# Reshaping a nanobody against a DinB-like protein

A tryptophan sits among leucine, methionine and phenylalanine side chains on a helical face of the target, a DinB-like domain-containing protein from Bacteroidota. Charged and polar residues border this hydrophobic patch. The binder is a 123-residue nanobody, numbered sequentially along its chain rather than by an antibody scheme.

Target sequence: METTFQIWDTSRRIYLNFLDTYSLEQLNKVPEGFSNNLIWNIAHVIVSQQKLVYTLSGLPVNISQQMIEKYQNGTKPQEFVSNEEVLEIKKMLFSTLEKTMLDFNAGIFNTFNPYQTKTGFHIANLQNAFEFNNYHEGIHLGIMMQIKKFV

Starting nanobody: QVQLVESGGGLVQAGGSLRLSCAASESIDNFRNMGWFRQAPGPEREFVATIFRVEGFTYYRNSVKGRFTISRDNAKNTVYLQMNNMKPEDTAVYYCAANTRLSLFKEENYDYWGQGTQVTVSS

Predicted complex (target, then binder):
Amino acid sequence: METTFQIWDTSRRIYLNFLDTYSLEQLNKVPEGFSNNLIWNIAHVIVSQQKLVYTLSGLPVNISQQMIEKYQNGTKPQEFVSNEEVLEIKKMLFSTLEKTMLDFNAGIFNTFNPYQTKTGFHIANLQNAFEFNNYHEGIHLGIMMQIKKFV
Amino acid sequence: QVQLVESGGGLVQAGGSLRLSCAASESIDNFRNMGWFRQAPGPEREFVATIFRVEGFTYYRNSVKGRFTISRDNAKNTVYLQMNNMKPEDTAVYYCAANTRLSLFKEENYDYWGQGTQVTVSS
């Protein structure tokens, strides 16, 4: 688990750099040919991690229902994300990671509901959820690396 | 380059209180978390408490929960450990530590350390 968490922490620092590098307008831009933008991808990985780790463990997530509805799988940008919301997303990049680590070390993840993704991944336990989360954050980083060329 | 300086150690009777301070030479917002470890004669350093920069999450060794409180003052670049209802088993050298990486309990992952301050609890 040590290396899995180190990769995840590094991933979140890379995501933070996007928030620090691009203007509010660039973060919100949906380039021609794309279905979403930089800020959507960043918020999306926060929501996805919470579902993979907390929801599949039968526990409540540490993010708002509004956050889930705006950024979960199958959504797309519908309104301009304000600077205030961007700042909240920036805090959540690390607060969700830190809260998850504290909860993991406190031993609160006692059950897990196995999940099969539509693309064929088998997420059988909590360790698999952390491993898949790293893979998933890599996918969205790749998407953002293409979006940034057109913002 | 980064320096952490502990103060506030000393002798206290069982049931008494002490407050440790750890002053940093740079902004404590540069660290992911800061915390305290302690070392009694012979054994390895043991984790005591940590406080995170974001949201101020705290975590405590079970044996000090409810007795010790970690806090931070960003204006003074200082982290405090308030130790109440102290017991002889709290006797140790207390070390302040700061971390730029994600770790709670593993001393090898903390990047910066103070020199330590002796705390002695008499019966």
């Amino acid at each position: 688990m040590e290396t899995t968490f180190q990769i995840w922490d590094t991933s979140r620092r890379i995501y933070l750099n996007f928030l620090d590098t691009y203007s509010l307008e660039q973060l919100n831009k949906v380039p021609e040919g794309f279905s979403n933008n930089l800020i959507w991808n960043i918020a999306h990985v926060i929501v996805s991690q919470q579902k993979l780790v907390y929801t599949l463990s039968g526990l409540p997530v540490n993010i708002s229902q509004q956050m889930i509805e705006k950024y979960q799988n199958g959504t797309k940008p519908q309104e301009f994300v304000s600077n205030e919301e961007v700042l909240e997303i920036k805090k959540m990049l690390f607060s969700t990671l830190e809260k998850t680590m504290l909860d993991f070390n406190a031993g609160i993840f006692n059950t897990f509901n196995p999940y099969q993704t539509k693309t064929g991944f088998h997420i059988a336990n909590l360790q698999n959820a952390f491993e898949f989360n790293n893979y998933h954050e890599g996918i969205h980083l790749g998407i953002m690396m293409q979006i940034k060329k057109f913002v | 380059q980064v320096q952490l300086v502990e103060s506030g150690g000393g002798l206290v009777q069982a049931g008494g209180s002490l407050r440790l301070s750890c002053a940093a030479s740079e902004s404590i917002d540069n660290f992911r978390n800061m915390g305290w470890f302690r070392q009694a004669p012979g054994p390895e350093r043991e984790f005591v408490a940590t406080i995170f920069r974001v949201e101020g999450f705290t975590y405590y060794r079970n044996s000090v929960k409810g007795r010790f409180t970690i806090s931070r003052d960003n204006a003074k670049n200082t982290v405090y450990l308030q130790m109440n209802n102290m017991k002889p088993e709290d006797t140790a050298v207390y070390y302040c530590a700061a971390n730029t990486r994600l770790s709670l309990f593993k001393e090898e992952n903390y990047d910066y350390w103070g020199q330590g301050t002796q705390v002695t609890v008499s019966s």

All structures and outcomes here are computed predictions of the interface, not measurements. Each trial makes one or more replacements in the best design so far and is compared with it.

## 1. What does Phe52Val do in CDR2?

The binder's Phe52 rests against the target's Glu98 and Leu102. Valine here is predicted to impair binding, and no reliable pose emerges. Its short side chain probably cannot span the space that the ring fills. Phe52 stays.

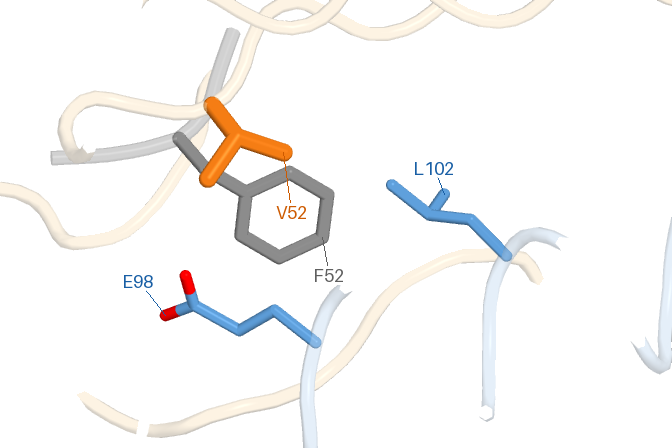
Phe52Val beside the target's Glu98 and Leu102, with the old side chain in gray, the new one in orange and target residues in blue. The close-ups each come from a single predicted structure, whose polar contacts are dashed; the text goes by what most predictions agree on, which may be fewer bonds.

## 2. How does Leu102Gln fare in CDR3?

The binder's Leu102 touches the target's Asp9, Leu97 and Met101. The glutamine variant is inferior by the score and cannot be placed with confidence. A polar amide is likely a poor partner for the target's leucine and methionine, so the replacement is dropped.

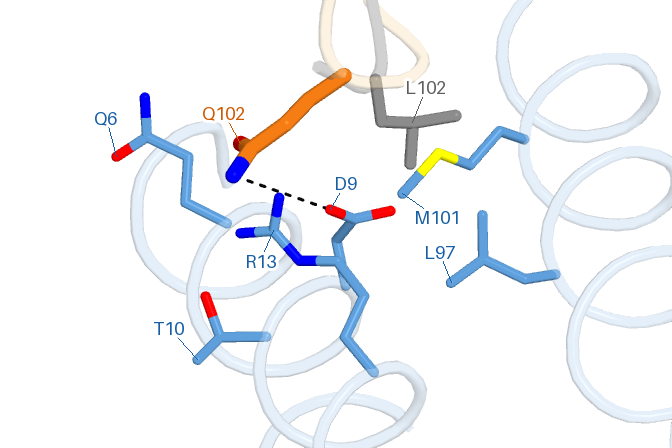
Leu102Gln near the target's Asp9, Arg13, Leu97 and Met101.

## 3. What happens with Glu55Ser/Leu102Lys?

In the binder, Glu55 of CDR2 lies against the target's Ser95, while Leu102 meets the target's Asp9, Leu97 and Met101. The pair is predicted to be damaging and leaves the pose uncertain. Burying a lysine charge in a greasy patch could be costly, but the loss cannot be assigned to either replacement. Neither is kept.

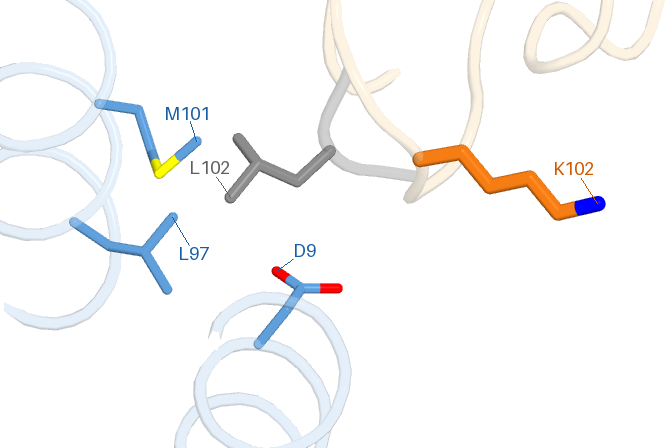
Leu102Lys, laid onto the earlier design's pose, with the target's Asp9, Leu97 and Met101.

## 4. What about Glu55Gln?

This replacement preserves the shape of the binder's Glu55, which touches the target's Ser95, but removes its charge. It is predicted to impair binding, with no dependable pose. The Ser95 contact does not explain this, though the negative charge may suit the target's nearby Lys91. Glutamate remains.

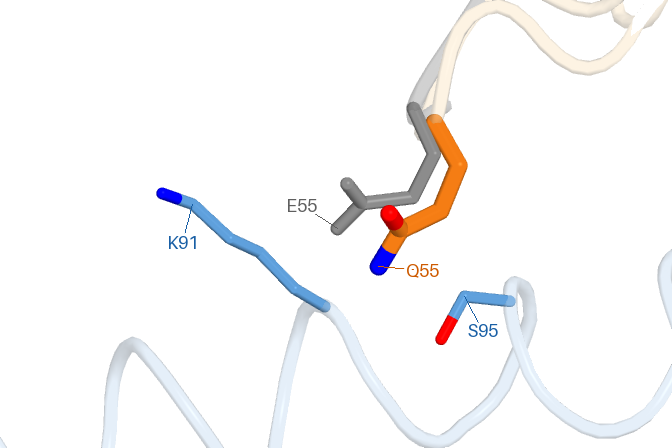
Glu55Gln with the target's Lys91 and Ser95.

## 5. Where does Leu104Arg lead?

The binder's Leu104, in CDR3, leans on the target's Leu102. Arginine is predicted to be advantageous, and this variant becomes the best design so far.

Arg104 lies against different target residues, Glu2 and Phe104, while the binder's Lys106 gives up its salt bridge to Glu2. In CDR2, Val54 and Phe57 leave the target's Ser95, and Val54 gains contact with Phe94 and Glu98, including a backbone hydrogen bond to the latter. A polar residue near Glu2 may let the whole nanobody settle more favorably.

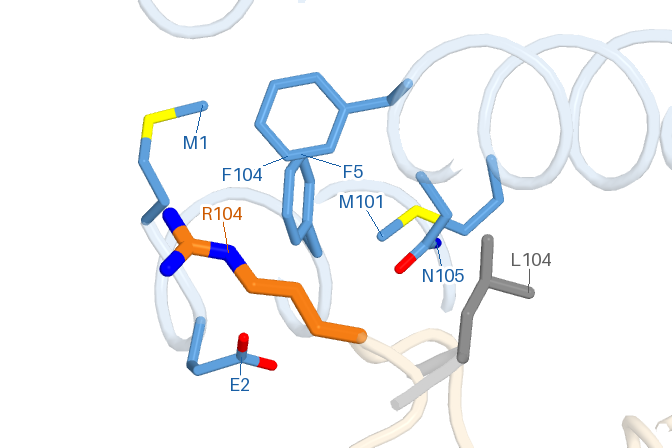
Leu104Arg, with the old binder laid onto the new pose, near the target's Glu2, Phe5 and Phe104.

## 6. What is the effect of Phe57Asn?

The ring of Phe57, in the binder's CDR2, covers the target's Glu98, Lys99 and Leu102. Asparagine is predicted to be severely damaging, and the model finds no convincing pose. A small amide probably cannot replace a broad ring lying across leucine and the carbon stems of charged side chains. Phe57 is retained.

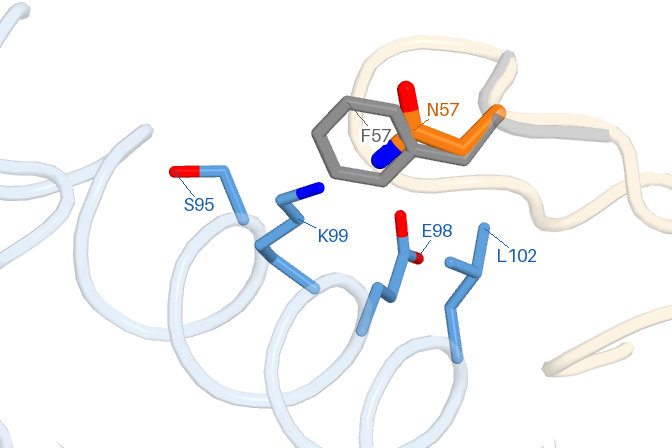
Phe57Asn, laid onto the earlier design's pose, with the target's Ser95, Glu98, Lys99 and Leu102.

## 7. How does Val54Thr compare?

The binder's Val54 touches the target's Phe94 and Glu98, and its backbone hydrogen-bonds to Glu98. Threonine is predicted to improve binding and is carried forward.

Thr54 keeps the Phe94 contact and the backbone bond, and adds a side-chain hydrogen bond to Glu98. Elsewhere, the binder's Arg32 forms a salt bridge with Glu98, as in the starting design, and Phe52 reaches the target's Met101. Threonine likely suits this boundary because it offers a hydroxyl to the acid while keeping valine's branched shape.

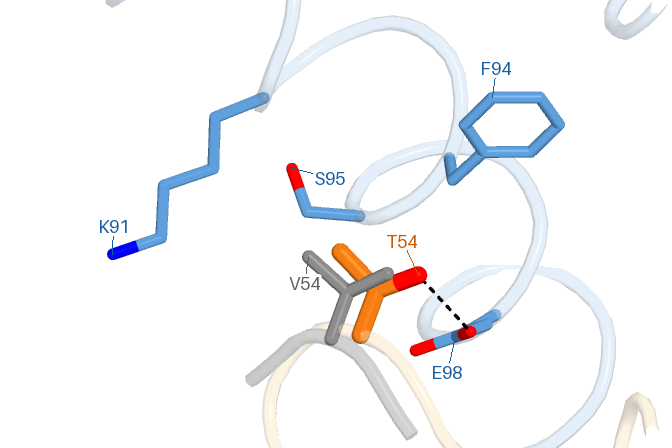
Val54Thr among the target's Lys91, Phe94, Ser95 and Glu98.

## 8. What comes of Arg104Ser?

By now the binder's Arg104 touches the target's Glu2 and Phe104, holding Glu2 through both a salt bridge and a backbone hydrogen bond. Serine is predicted to be tolerated, with essentially no change, so arginine stays.

Ser104 keeps the backbone bond and hydrogen-bonds to Glu2 through its side chain, while the binder's Arg101 gains contact with the target's Asp9. This suggests that polar bonding to Glu2 matters more than length or positive charge.

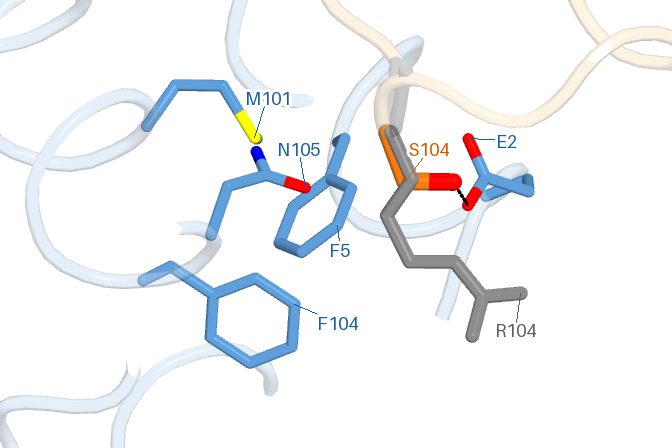
Arg104Ser near the target's Glu2, Phe5 and Phe104.

## 9. How does the interface respond to Leu102Tyr?

The binder's Leu102 now nestles among the target's Phe5, Trp8, Asp9, Leu97 and Met101, with a backbone hydrogen bond to Asp9. By the score, tyrosine is inferior, and it is set aside.

Tyr102 reaches Glu98 but loses Phe5, Trp8 and the backbone bond. The binder's Arg32 also parts from the target's Phe94 and loses its Glu98 salt bridge, and Tyr59 slips off the target's Asn105. The ring seems too bulky to sit as leucine does.

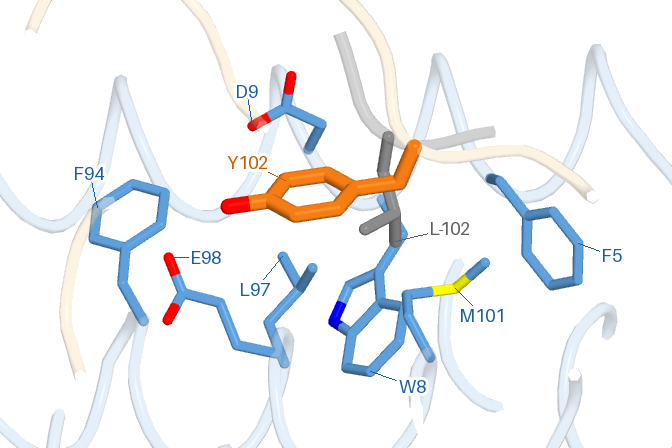
Leu102Tyr among the target's Phe5, Trp8, Asp9, Leu97, Glu98 and Met101.

## 10. What does Asn109Gln change?

Asn109, in the binder's CDR3, rests on the target's Glu2 and hydrogen-bonds to it. Lengthening it by one carbon is predicted to impair binding greatly, so asparagine remains.

Gln109 still bonds to Glu2 but no longer fits snugly against it. Farther away, the binder loses the Arg32 salt bridge to Glu98, the Phe52 contact with Met101 and the Leu102 contact with Trp8. The longer side chain may nudge the nanobody out of position.

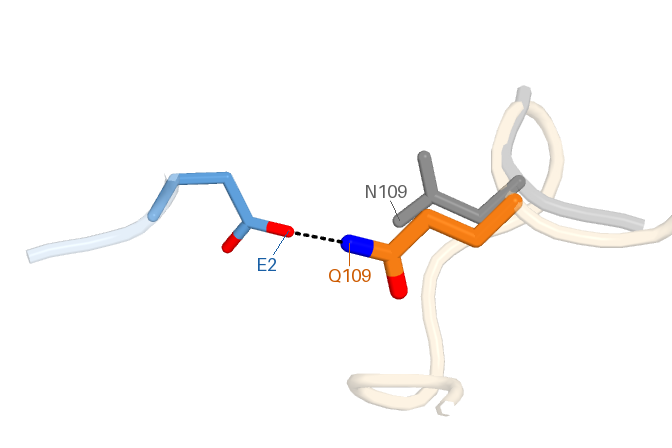
Asn109Gln, with the old binder laid onto the new pose, beside the target's Glu2.

## 11. How does Phe105Leu/Asp111Glu fare?

Both positions are in the binder's CDR3, where Phe105 touches the target's Asn105 and Asp111 has no lasting target contact. The double replacement is superior by the score, and both changes are carried forward.

Leu105 stays against Asn105 and adds a backbone hydrogen bond to it, while the binder's Phe52 gains contact with the target's Leu102. Glu111 makes no stable contact either. A smaller hydrophobic side chain may let the loop approach more closely, but an indirect effect of Glu111 cannot be excluded.

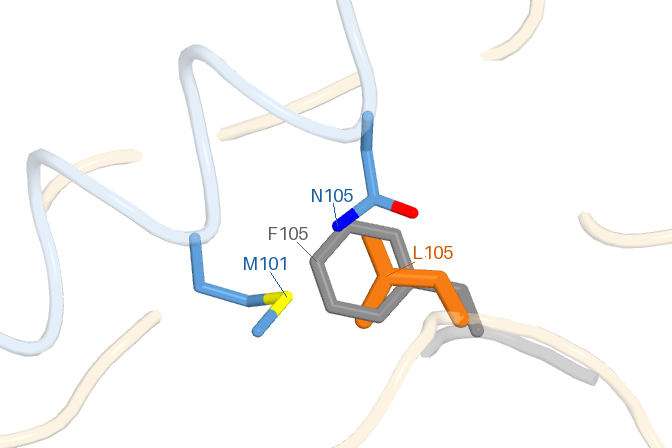
Phe105Leu with the target's Met101 and Asn105.

## 12. What happens with Arg32Tyr/Ser103Gly?

The binder's Arg32, in CDR1, forms salt bridges with the target's Asp9 and Glu98 and touches Phe94, though it lies near the like-charged Arg13. Ser103, in CDR3, only grazes the target's Glu2 and Met101. Together the replacements are predicted to be damaging, and neither is adopted.

Tyr32 lies on Leu97, Glu98 and Met101, and the Gly103 backbone bonds to the target's Asn105. The binder's Arg53 picks up a salt bridge to Glu98, but Phe52 leaves Met101 and Thr54 leaves Phe94 and Ser95. Losing arginine's charge pairing is a plausible cause, though this trial cannot separate the two changes.

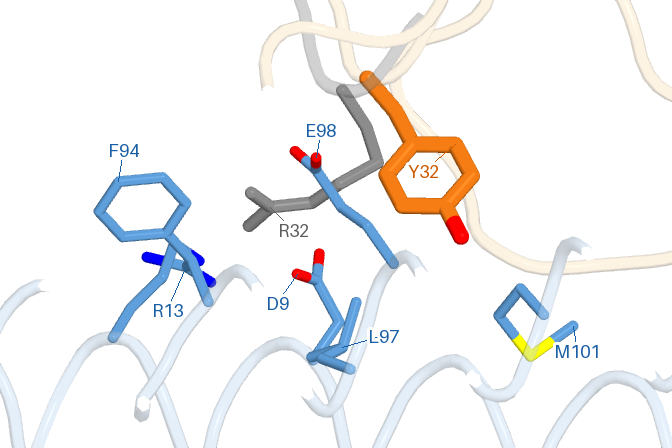
Arg32Tyr in the double variant, near the target's Asp9, Leu97, Glu98 and Met101.

## 13. What does Arg32Tyr do alone?

Here the only change is to the binder's Arg32, which links the target's Asp9 and Glu98. The variant is inferior by the score, and arginine is kept.

Tyr32 hydrogen-bonds to Asp9 and touches Phe94 and Glu98, and the binder's Arg53 again pairs with Glu98. However, Phe52, Thr54 and Glu55 lose their respective contacts with the target's Met101, Phe94 and Lys91. A neutral ring apparently cannot stand in for a positive charge between two acids.

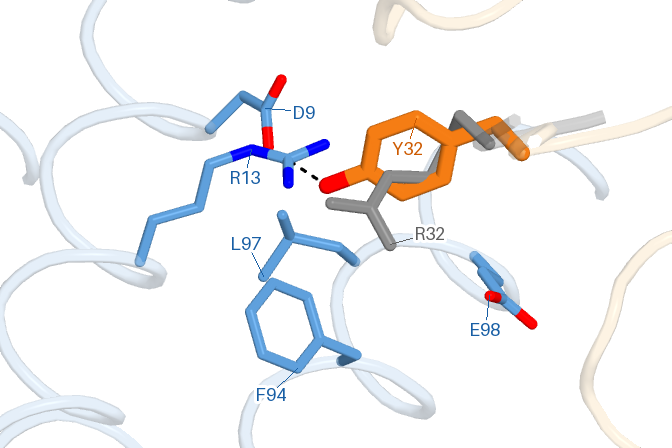
Arg32Tyr with the target's Asp9, Arg13, Phe94 and Glu98.

## 14. What is the effect of Phe52Tyr?

The binder's Phe52 now contacts the target's Glu98, Met101 and Leu102. Adding a hydroxyl is predicted to be tolerated, neither helping nor hurting, and phenylalanine stays.

Tyr52 retains only the Glu98 contact, and the binder's Leu105 loses its backbone bond to the target's Asn105. These losses do not explain the even result. Given valine's earlier outcome, a large ring may be the main requirement.

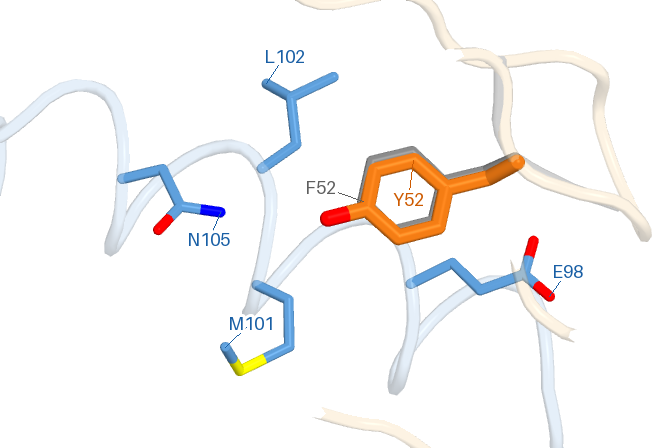
Phe52Tyr near the target's Glu98, Met101, Leu102 and Asn105.

## 15. What does Ser103Gly do alone?

The binder's Ser103 just brushes the target's Glu2 and Met101. Glycine is predicted to impair binding and is not kept.

Gly103 is equally peripheral, but the binder's Phe52 loses the target's Met101, and Arg104 loses Phe5. Glycine's flexibility may loosen the loop between its anchors. Each half of the earlier Arg32Tyr/Ser103Gly pair is thus unfavorable by itself.

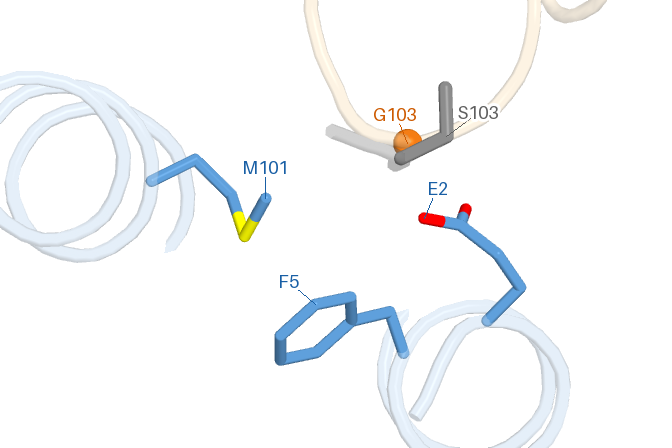
Ser103Gly with the target's Glu2, Phe5 and Met101.

## 16. Where does Leu105Lys lead?

The binder's Leu105 sits against the target's Asn105 and bonds to it through the backbone. Lysine is predicted to be highly damaging, with no trustworthy pose. Phenylalanine and leucine both fit here, which suggests a need for a hydrophobic side chain, although the lone Asn105 partner does not explain so large a loss. Leucine remains.

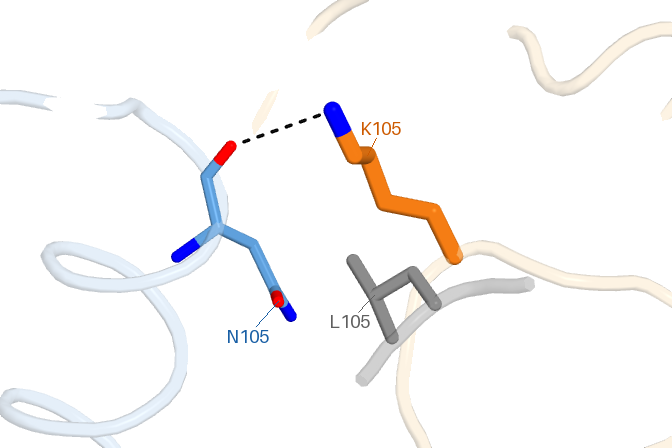
Leu105Lys beside the target's Asn105.

## 17. How does Arg104Pro compare?

The binder's Arg104 touches the target's Glu2, Phe5 and Phe104, with a salt bridge and a backbone hydrogen bond to Glu2. Proline is far inferior by the score, and its placement is unresolved. It lacks the backbone NH and polar side chain that arginine and serine can both offer Glu2, and it may also distort the loop. Arginine stays.

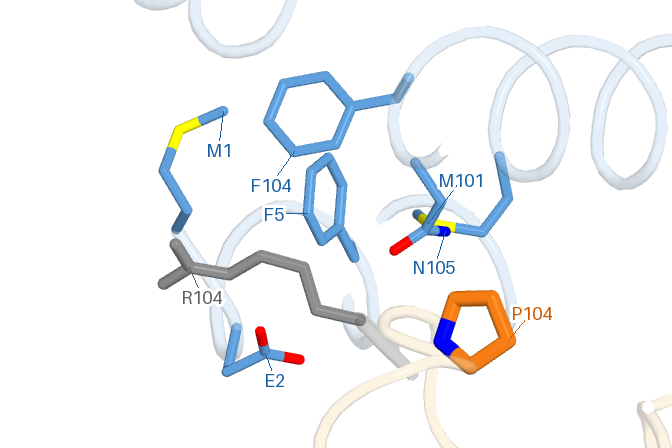
Arg104Pro, laid onto the earlier design's pose, near the target's Glu2, Phe5 and Phe104.

## Which design comes out best?

The best overall carries Val54Thr/Leu104Arg/Phe105Leu/Asp111Glu. It is predicted to bind far better than the starting nanobody, and its interface is modelled with confidence.

Final nanobody: QVQLVESGGGLVQAGGSLRLSCAASESIDNFRNMGWFRQAPGPEREFVATIFRTEGFTYYRNSVKGRFTISRDNAKNTVYLQMNNMKPEDTAVYYCAANTRLSRLKEENYEYWGQGTQVTVSS

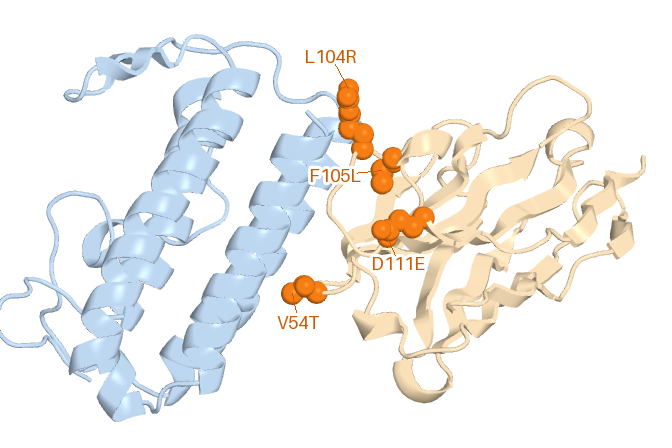
The final complex, with the target in pale blue, the binder in pale orange and side chains that differ from the start as orange spheres.

## What does this target want from a binder?

The predictions favor a compact hydrophobic anchor, leucine at binder position 102, in the patch formed by the target's Phe5, Trp8, Leu97 and Met101. They also favor aromatic rings at binder positions 52 and 57, along the helix bearing Glu98, and a hydrophobic residue at 105, against the target's Asn105.

Around this core, the target's charges call for well-placed polar partners. The binder's Arg32 spans Asp9 and Glu98, Thr54 hydrogen-bonds to Glu98, and Glu55 forms a salt bridge with Lys91 in the final model. The target's Glu2 is best served by arginine or serine at binder position 104, together with the short amide of Asn109.

In the binder, the predictions argue against small side chains at 52 or 57, glutamine or tyrosine at 102, and loss of charge at 32 or 55. They also disfavor glycine at 103, proline at 104, lysine at 105 and a longer amide at 109.